Q: The target is the molybdopterin synthase sulfur carrier subunit from the Terrabacteria group.

Target sequence: MATIRIPTPMRRYTNGERLITVTAGTLAAAIADLDRRFPGVRERLLDGEGQLHRFVSVFVGEEDVRLLQGLETPVDEQTEISIIPAMAGGGH

Starting nanobody, numbered sequentially along the chain: QVQLVESGGGLVQAGGSLRLSCTASGYTGPFHIMAWYRQAPGKERELVAAITVHGLAEYADSVKGRFTISRDNTKNTVSLQMDSLKPEDTAVYYCNAQIISVKEIVATHFWGQGTQVTVSS

Folding the sequences together gives this model.
């Protein structure tokens, strides 16, 4: 079981939960498990082509998955996944 | 403290080119993301391009193929090469830099004061 840390702006989609335990394997499998438990969360993380939104950063431990294997990055029972939405369209 | 200073703006004819530059000071590590935003009169500020510390770039659809973002981590600079400029590109262009805290799961934004780009027909 891996752990996903949910940032404050996304907690409305996880029923207020900060930490979600998900299936180990790959980041893709972890996101699928998260969406199965909280339908709609996948669309907050992935675009229509199945890739991470350009302004969502996902870290496995301290490493940005875009510098690893992206959605195929291995995750195991010791893995902490952090979701960090970068601000897009700022300037309000 | 962190300061971002833009340069390279000005007046240019349609079809011309400009290169914007932004230099950051007051932070010794690389920023996680550096970006250019723009705001035309009466419009909301919009993202133009962003680039990660490792060179992954993203562009607004309206500028793809015409603009190129790049960064130099040794000088802590980000640049925007703007080719095939159109009057619609007229705006104040703002440099943006972000520091991500994985521990806090938050991004902190820093903004420059902006540089005017005016494209005449």
């Amino acid at each position: 079981m891996a752990t996903i840390r949910i940032p404050t702006p996304m907690r409305r989609y996880t029923n207020g939960e900060r930490l979600i335990t998900v299936t180990a394997g790959t980041l893709a499998a972890a996101i699928a498990d998260l969406d199965r438990r909280f339908p709609g969360v996948r669309e907050r993380l992935l675009d229509g082509e199945g890739q991470l939104h350009r302004f969502v950063s996902v870290f496995v431990g301290e490493e940005d998955v875009r510098l690893l294997q992206g959605l195929e990055t291995p995750v195991d029972e010791q893995t902490e996944i952090s979701i960090i939405p970068a601000m897009a369209g700022g300037g309000h | 403290q962190v300061q971002l200073v833009e340069s390279g703006g000005g007046l240019v004819q349609a079809g011309g080119s400009l290169r914007l530059s932004c230099t950051a000071s007051g932070y010794t590590g690389p920023f996680h993301i550096m970006a250019w935003y723009r705001q035309a009169p009466g419009k909301e500020r919009e993202l133009v391009a962003a680039i990660t510390v490792h060179g992954l770039a993203e562009y607004a659809d309206s500028v793809k193929g015409r603009f190129t973002i790049s960064r130099d981590n040794t000088k802590n600079t980000v640049s925007l090469q703007m080719d095939s400029l159109k009057p619609e590109d007229t705006a104040v262009y703002y440099c943006n830099a972000q520091i991500i805290s994985v521990k806090e799961i938050v991004a902190t934004h820093f903004w420059g004061q902006g540089t005017q780009v005016t494209v005449s027909s």

A: All structures and binding effects here are computed predictions, not measurements.

Q: The first mutant changes the nanobody's isoleucine 105 to arginine. Ile105, in CDR3, rests against the target's Arg5, Pro7 and Ile84. What happens?

A: Predicted affinity falls sharply, and no reliable binding pose emerges. A long, positive side chain probably suits neither the nonpolar Pro7 and Ile84 nor the like charge of Arg5.

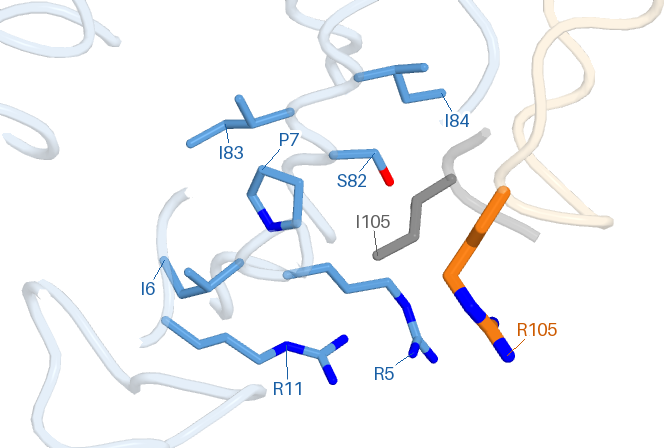
Isoleucine 105 to arginine near target Arg5, Pro7 and Ile84, with the old side chain gray, the new one orange and target residues blue. Throughout, dashed lines are the polar contacts of just the one model drawn; some don't hold up in repeat predictions, and the text doesn't count them.

Q: What about alanine 107 to proline? This CDR3 alanine only grazes the target's Ile84.

A: The mutant is predicted to bind far worse, with no dependable placement on the target. So light a contact hardly explains that. Proline restricts the backbone and may distort the loop.

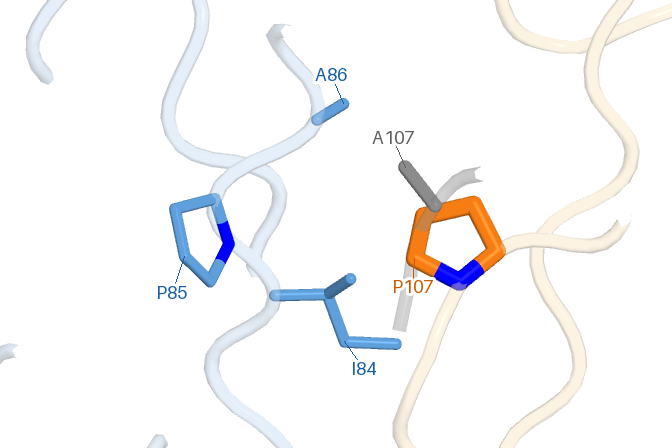
Alanine 107 to proline, beside target Ile84, Pro85 and Ala86.

Q: Suppose CDR3 takes valine 102 to tryptophan and valine 106 to aspartate. Val102 lies against the target's Phe59 and makes a backbone hydrogen bond to Arg5, while Val106 brushes Ile84.

A: The pair underperforms badly in silico, leaving the pose uncertain. Tryptophan may be too bulky beside Phe59, or aspartate may be unwelcome near nonpolar Ile84. Their effects cannot be separated.

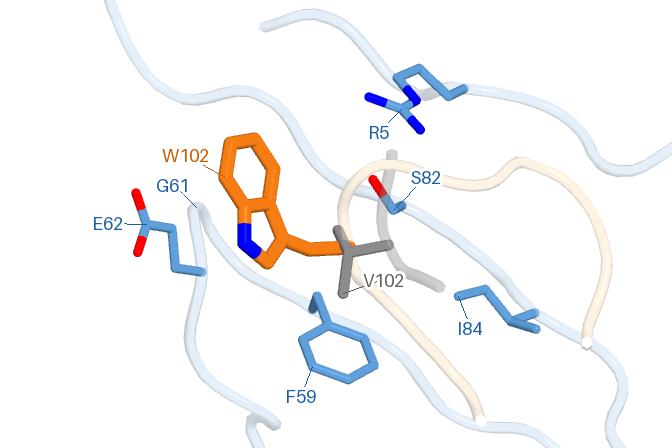
Valine 102 to tryptophan, near target Arg5, Phe59 and Ile84.

Q: In CDR2, His54 sits against the target's Leu67. How does histidine 54 to asparagine fare?

A: It is predicted to be strongly deleterious, and the complex cannot be modelled with confidence. Asparagine keeps some hydrogen-bonding ability but lacks the ring, whose shape may matter against this helical leucine.

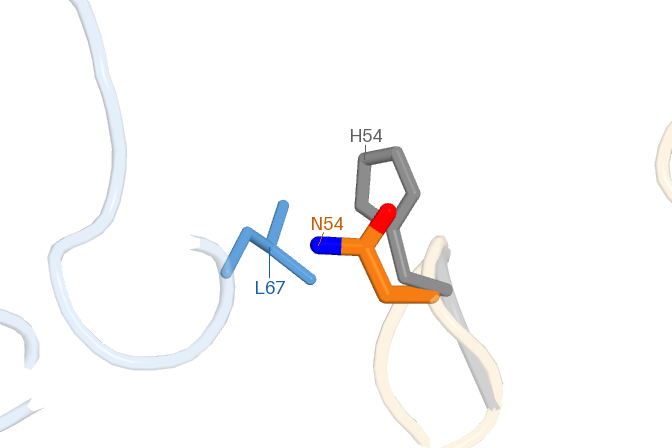
Histidine 54 to asparagine beside target Leu67, with the mutant overlaid on the earlier design's pose.

Q: And isoleucine 105 to valine, at the spot that meets the target's Arg5, Pro7 and Ile84?

A: Predicted affinity falls. Valine keeps those contacts and adds the target's Ser82. However, the nanobody's Val102 and Lys103 lose their backbone hydrogen bonds to Arg5, with Val102 bonding to Ser82 instead. The shorter side chain seems to let the loop shift along the target's strands.

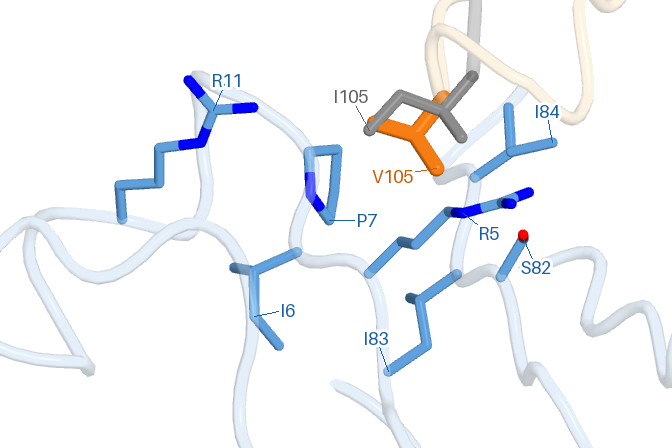
Isoleucine 105 to valine, among target Arg5, Pro7, Ser82 and Ile84.

Q: Take leucine 56 to glycine with alanine 107 to glycine. Leu56, in CDR2, leans on the target's Arg66, and Ala107 just reaches Ile84.

A: This mutant is predicted to bind much worse and has no trustworthy pose. Glycine removes side-chain packing and loosens the backbone, which could hurt in either loop.

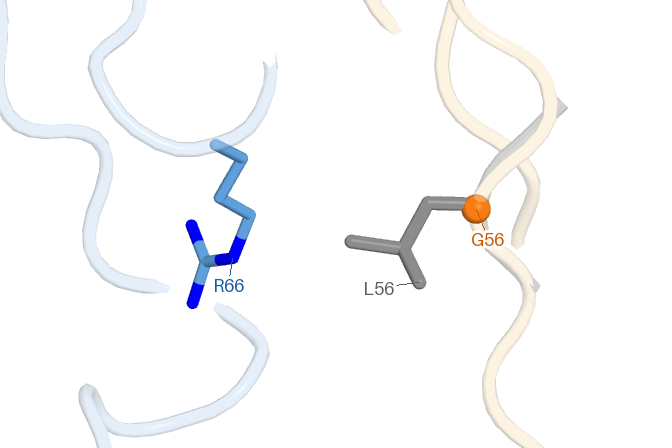
Leucine 56 to glycine beside target Arg66, with the mutant overlaid on the earlier design's pose.

Q: What does isoleucine 105 to threonine do to the patch formed by the target's Arg5, Pro7 and Ile84?

A: It underperforms in silico. Threonine still meets Arg5 and Pro7 but no longer Ile84, and the nanobody's Val102 loses its backbone hydrogen bond to Arg5. As with valine, the side chain is probably too short, and its hydroxyl offers little to a largely nonpolar patch.

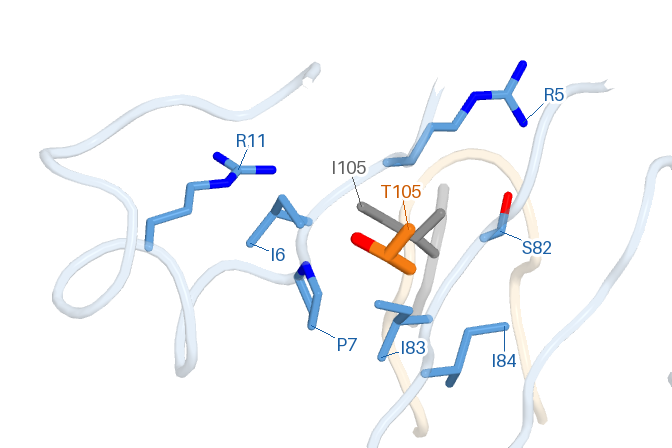
Isoleucine 105 to threonine, with target Arg5, Pro7 and Ile84.

Q: Lys103, in CDR3, makes a backbone hydrogen bond to the target's Arg5. What comes of lysine 103 to arginine?

A: The change is predicted to be neutral and is not kept. Arginine makes the same bond, presumably because a main-chain contact depends little on which long, positive side chain is attached.

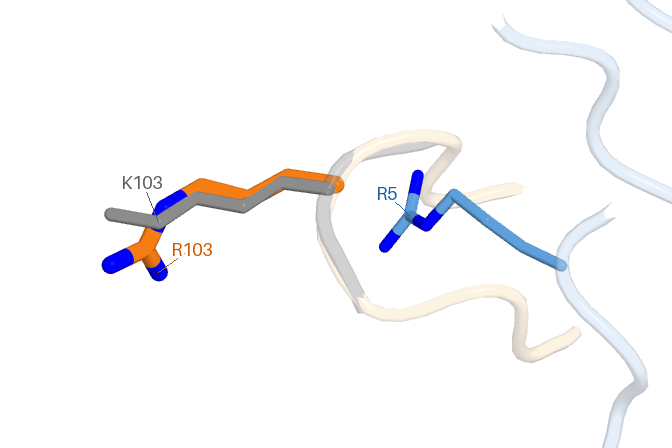
Lysine 103 to arginine, next to target Arg5.

Q: How about histidine 54 to methionine, where the histidine touches the target's Leu67?

A: It is predicted to be deleterious, though less so than asparagine, and its pose is unreliable. Methionine would seem a natural partner for leucine, so nonpolar character alone appears insufficient. Histidine's combination of a flat ring and polar nitrogens may be what fits.

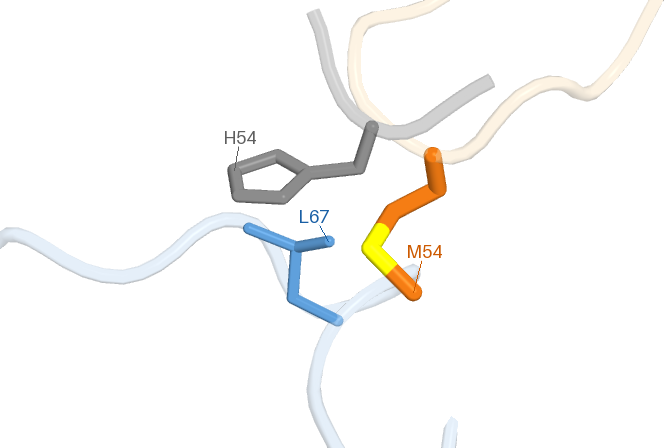
Histidine 54 to methionine, next to target Leu67.

Q: Now combine leucine 56 to glycine with valine 102 to tyrosine. Leu56 contacts the target's Arg66, and Val102 contacts Phe59 and, through its backbone, Arg5.

A: Predicted affinity drops steeply, and no convincing complex forms in the model. Lost packing at 56 or crowding at 102 could be responsible. Both ideas fit the earlier mutants, but neither position has been changed alone.

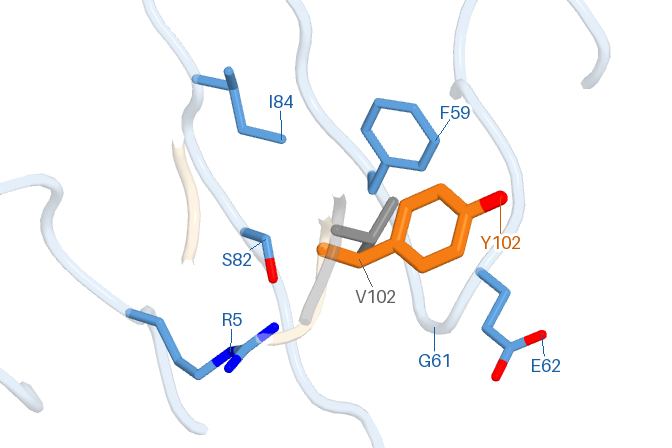
Valine 102 to tyrosine, near target Arg5, Phe59 and Ile84.

Q: What of leucine 56 to histidine plus alanine 107 to isoleucine? The leucine lies on the target's Arg66, and the alanine skims Ile84.

A: The mutant is predicted to bind worse, with its placement in doubt. Histidine may cover the nonpolar stem of Arg66 less well, or isoleucine may need more room than there is. The result does not say which.

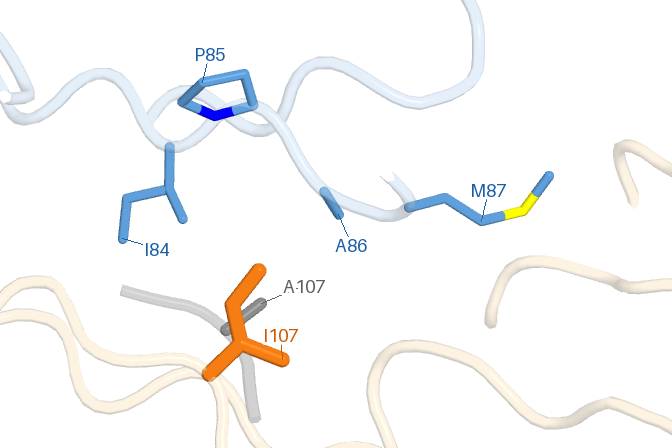
Alanine 107 to isoleucine, near target Ile84, Pro85, Ala86 and Met87.

Q: Consider histidine 32 to tyrosine with isoleucine 105 to leucine. His32, in CDR1, has only glancing contact with the target's Phe59 and Asp64, while Ile105 covers Arg5, Pro7 and Ile84.

A: This pair outperforms the starting nanobody in silico and becomes the best design so far. Tyr32 hydrogen-bonds to the target's Ser57 and Asp64 and nestles against Ser57 and Ala86. Leu105 keeps Arg5 and Pro7 and trades Ile84 for Ser82, while the nanobody's Val102 picks up Ile84. Tyrosine's longer reach plausibly helps, and leucine preserves nonpolar bulk, but neither can be credited alone.

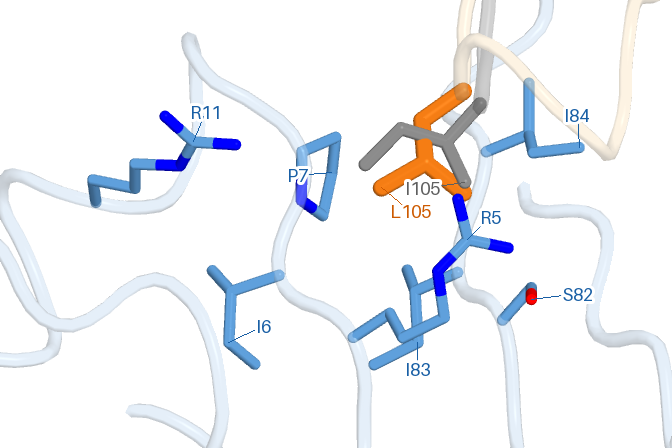
Isoleucine 105 to leucine, among target Arg5, Pro7, Ser82 and Ile84.

Q: From that design, what about tyrosine 32 to lysine and leucine 105 to aspartate? Tyr32 engages the target's Ser57, Asp64 and Ala86, and Leu105 meets Arg5, Pro7 and Ser82.

A: Together they are predicted to be severely deleterious, and no pose is credible, so Tyr32 and Leu105 stay. Each new charge has a possible partner in the target's Asp64 or Arg5, but that apparently cannot replace the packing of a ring and a leucine. Either change could dominate.

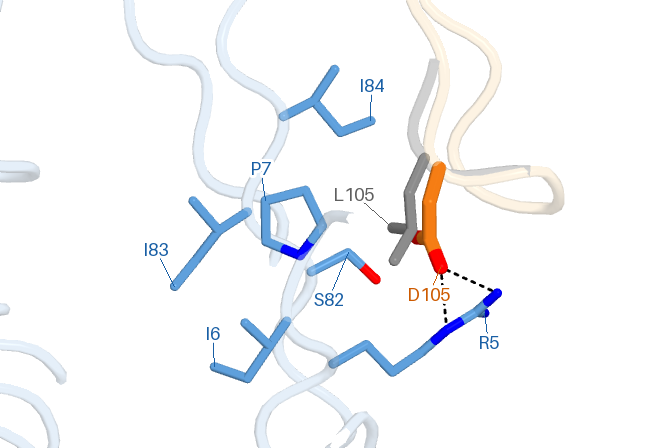
Leucine 105 to aspartate, near target Arg5, Pro7 and Ser82.

Q: How do alanine 57 to isoleucine and glutamine 98 to valine fare? Ala57, in CDR2, has a backbone hydrogen bond to the target's Arg54. Gln98, in CDR3, lightly touches Ala86 and Met87.

A: Predicted affinity rises, and both changes join the best design so far. Ile57 keeps the backbone bond, and Val98 only grazes Ala86. Elsewhere on the nanobody, Leu105 gains the target's Ile84, His109 hydrogen-bonds to the backbone of Ala86, and Tyr32 loses its bond to Ser57. The changed residues' own contacts explain little. Both branched side chains favor extended backbones, so either might steady its loop.

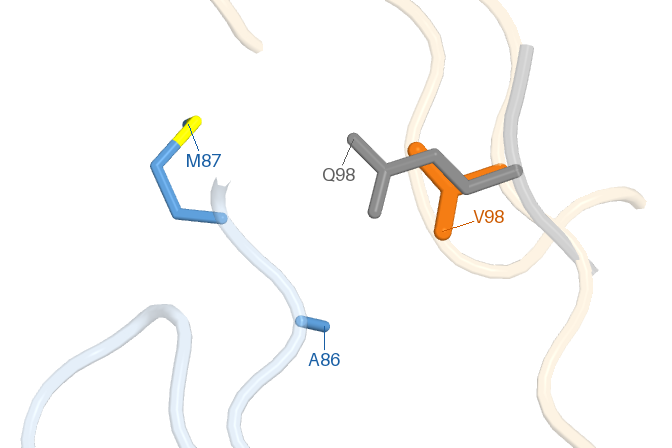
Glutamine 98 to valine, beside target Ala86 and Met87.

Q: Ile100, in CDR3, presses on the target's Phe59 and Ile84. What follows from isoleucine 100 to aspartate?

A: It underperforms the best design so far in silico. Aspartate keeps both contacts and adds a hydrogen bond to the target's Ser57, but the nanobody's Leu105 loses Ile84. The new bond probably does not repay the cost of placing a charge against nonpolar side chains.

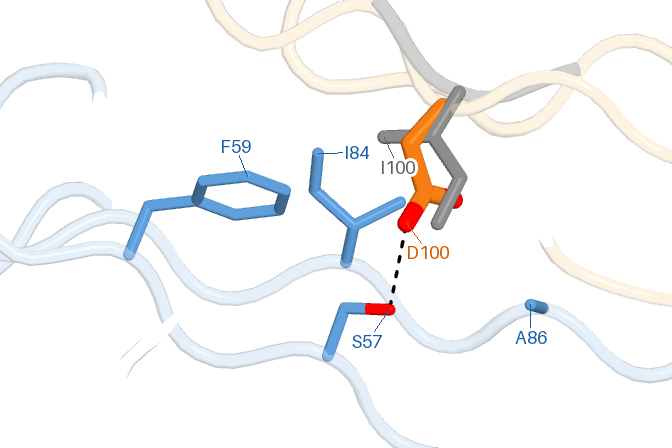
Isoleucine 100 to aspartate, with target Ser57, Phe59 and Ile84.

Q: And isoleucine 33 to phenylalanine? This CDR1 isoleucine currently touches the target's Phe55 and Ala86.

A: The mutant is predicted to bind far worse. Phe33 retains Ala86 but loses Phe55, and the nanobody's Leu56 comes away from the target's Arg54. The ring may be too large for the space, disturbing how the neighboring CDR2 sits.

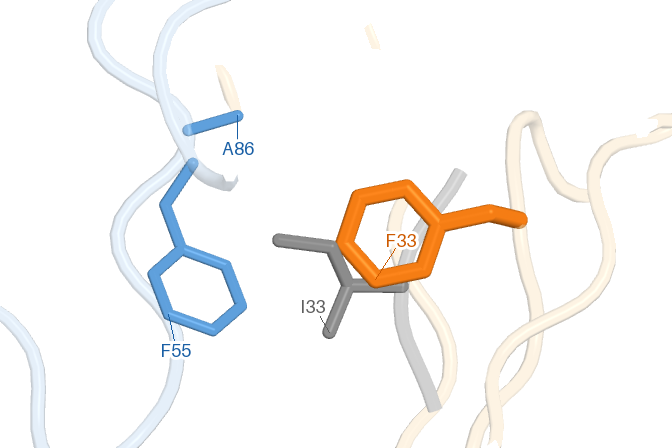
Isoleucine 33 to phenylalanine, near target Phe55 and Ala86.

Q: What about isoleucine 33 to valine, against the same target residues, Phe55 and Ala86?

A: It is predicted to be beneficial and is kept. Val33 holds Phe55 and lets go of Ala86, while the nanobody's framework Leu47 gains the target's Met87. The nanobody's Ala107 and His109 lose their packing and hydrogen bond, respectively, to Ala86. Given the phenylalanine result, a smaller side chain probably lets the surfaces settle together more comfortably.

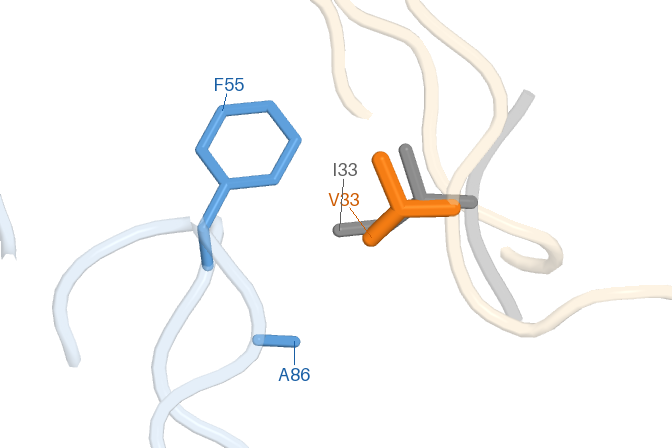
Isoleucine 33 to valine, near target Phe55 and Ala86.

Q: Which design is best overall?

A: That last mutant, which is predicted to bind far better than the start and has a confidently modelled interface. It carries histidine 32 to tyrosine, isoleucine 33 to valine, alanine 57 to isoleucine, glutamine 98 to valine and isoleucine 105 to leucine.

Final sequence: QVQLVESGGGLVQAGGSLRLSCTASGYTGPFYVMAWYRQAPGKERELVAAITVHGLIEYADSVKGRFTISRDNTKNTVSLQMDSLKPEDTAVYYCNAVIISVKELVATHFWGQGTQVTVSS

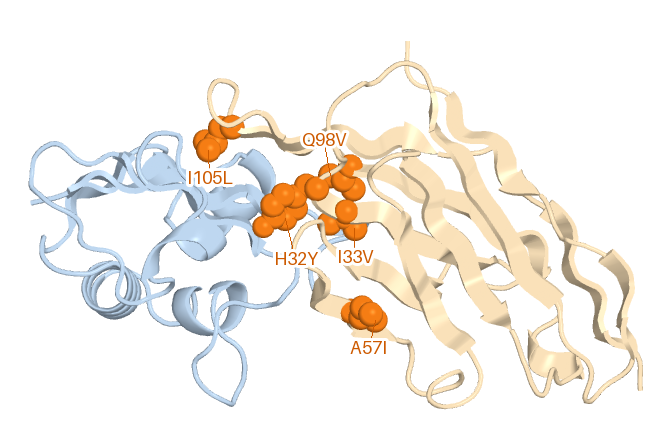
The final complex, with the target pale blue, the nanobody pale orange and side chains that differ from the start shown as orange spheres.

Q: So what does this target want from a binder?

A: The predictions favor nonpolar CDR3 side chains on the target's strands: Ile100 against Phe59 and Ile84, Val102 against Phe59, and a leucine-sized residue at 105 over Arg5, Pro7, Ser82 and Ile84. The backbone at 102 and 103 bonds to the target's Arg5, with lysine or arginine serving equally at 103.

In CDR1, they favor a small branched residue at 33 against the target's Phe55. Tyr32 also features, though it arrived with another change and ends up packing on the target's Ser57 and Ala86 without its earlier hydrogen bonds.

In CDR2, they favor histidine at 54, which in the final model bonds to the target's Asp64 and touches Arg66 and Leu67. The nanobody's Leu56, the backbone of Ile57 and a salt bridge from Glu58 all engage the target's Arg54. The target's Ala86 to Ala88 stretch rests on the nanobody's Tyr37, Leu47, Val98, His109 and Trp111.

The predictions disfavor aspartate at 100, charged or shorter residues at 105, phenylalanine at 33, asparagine or methionine at 54, and proline at 107. Large aromatics at 102 and glycine at 56 also look unfavorable, though they appear only alongside other changes.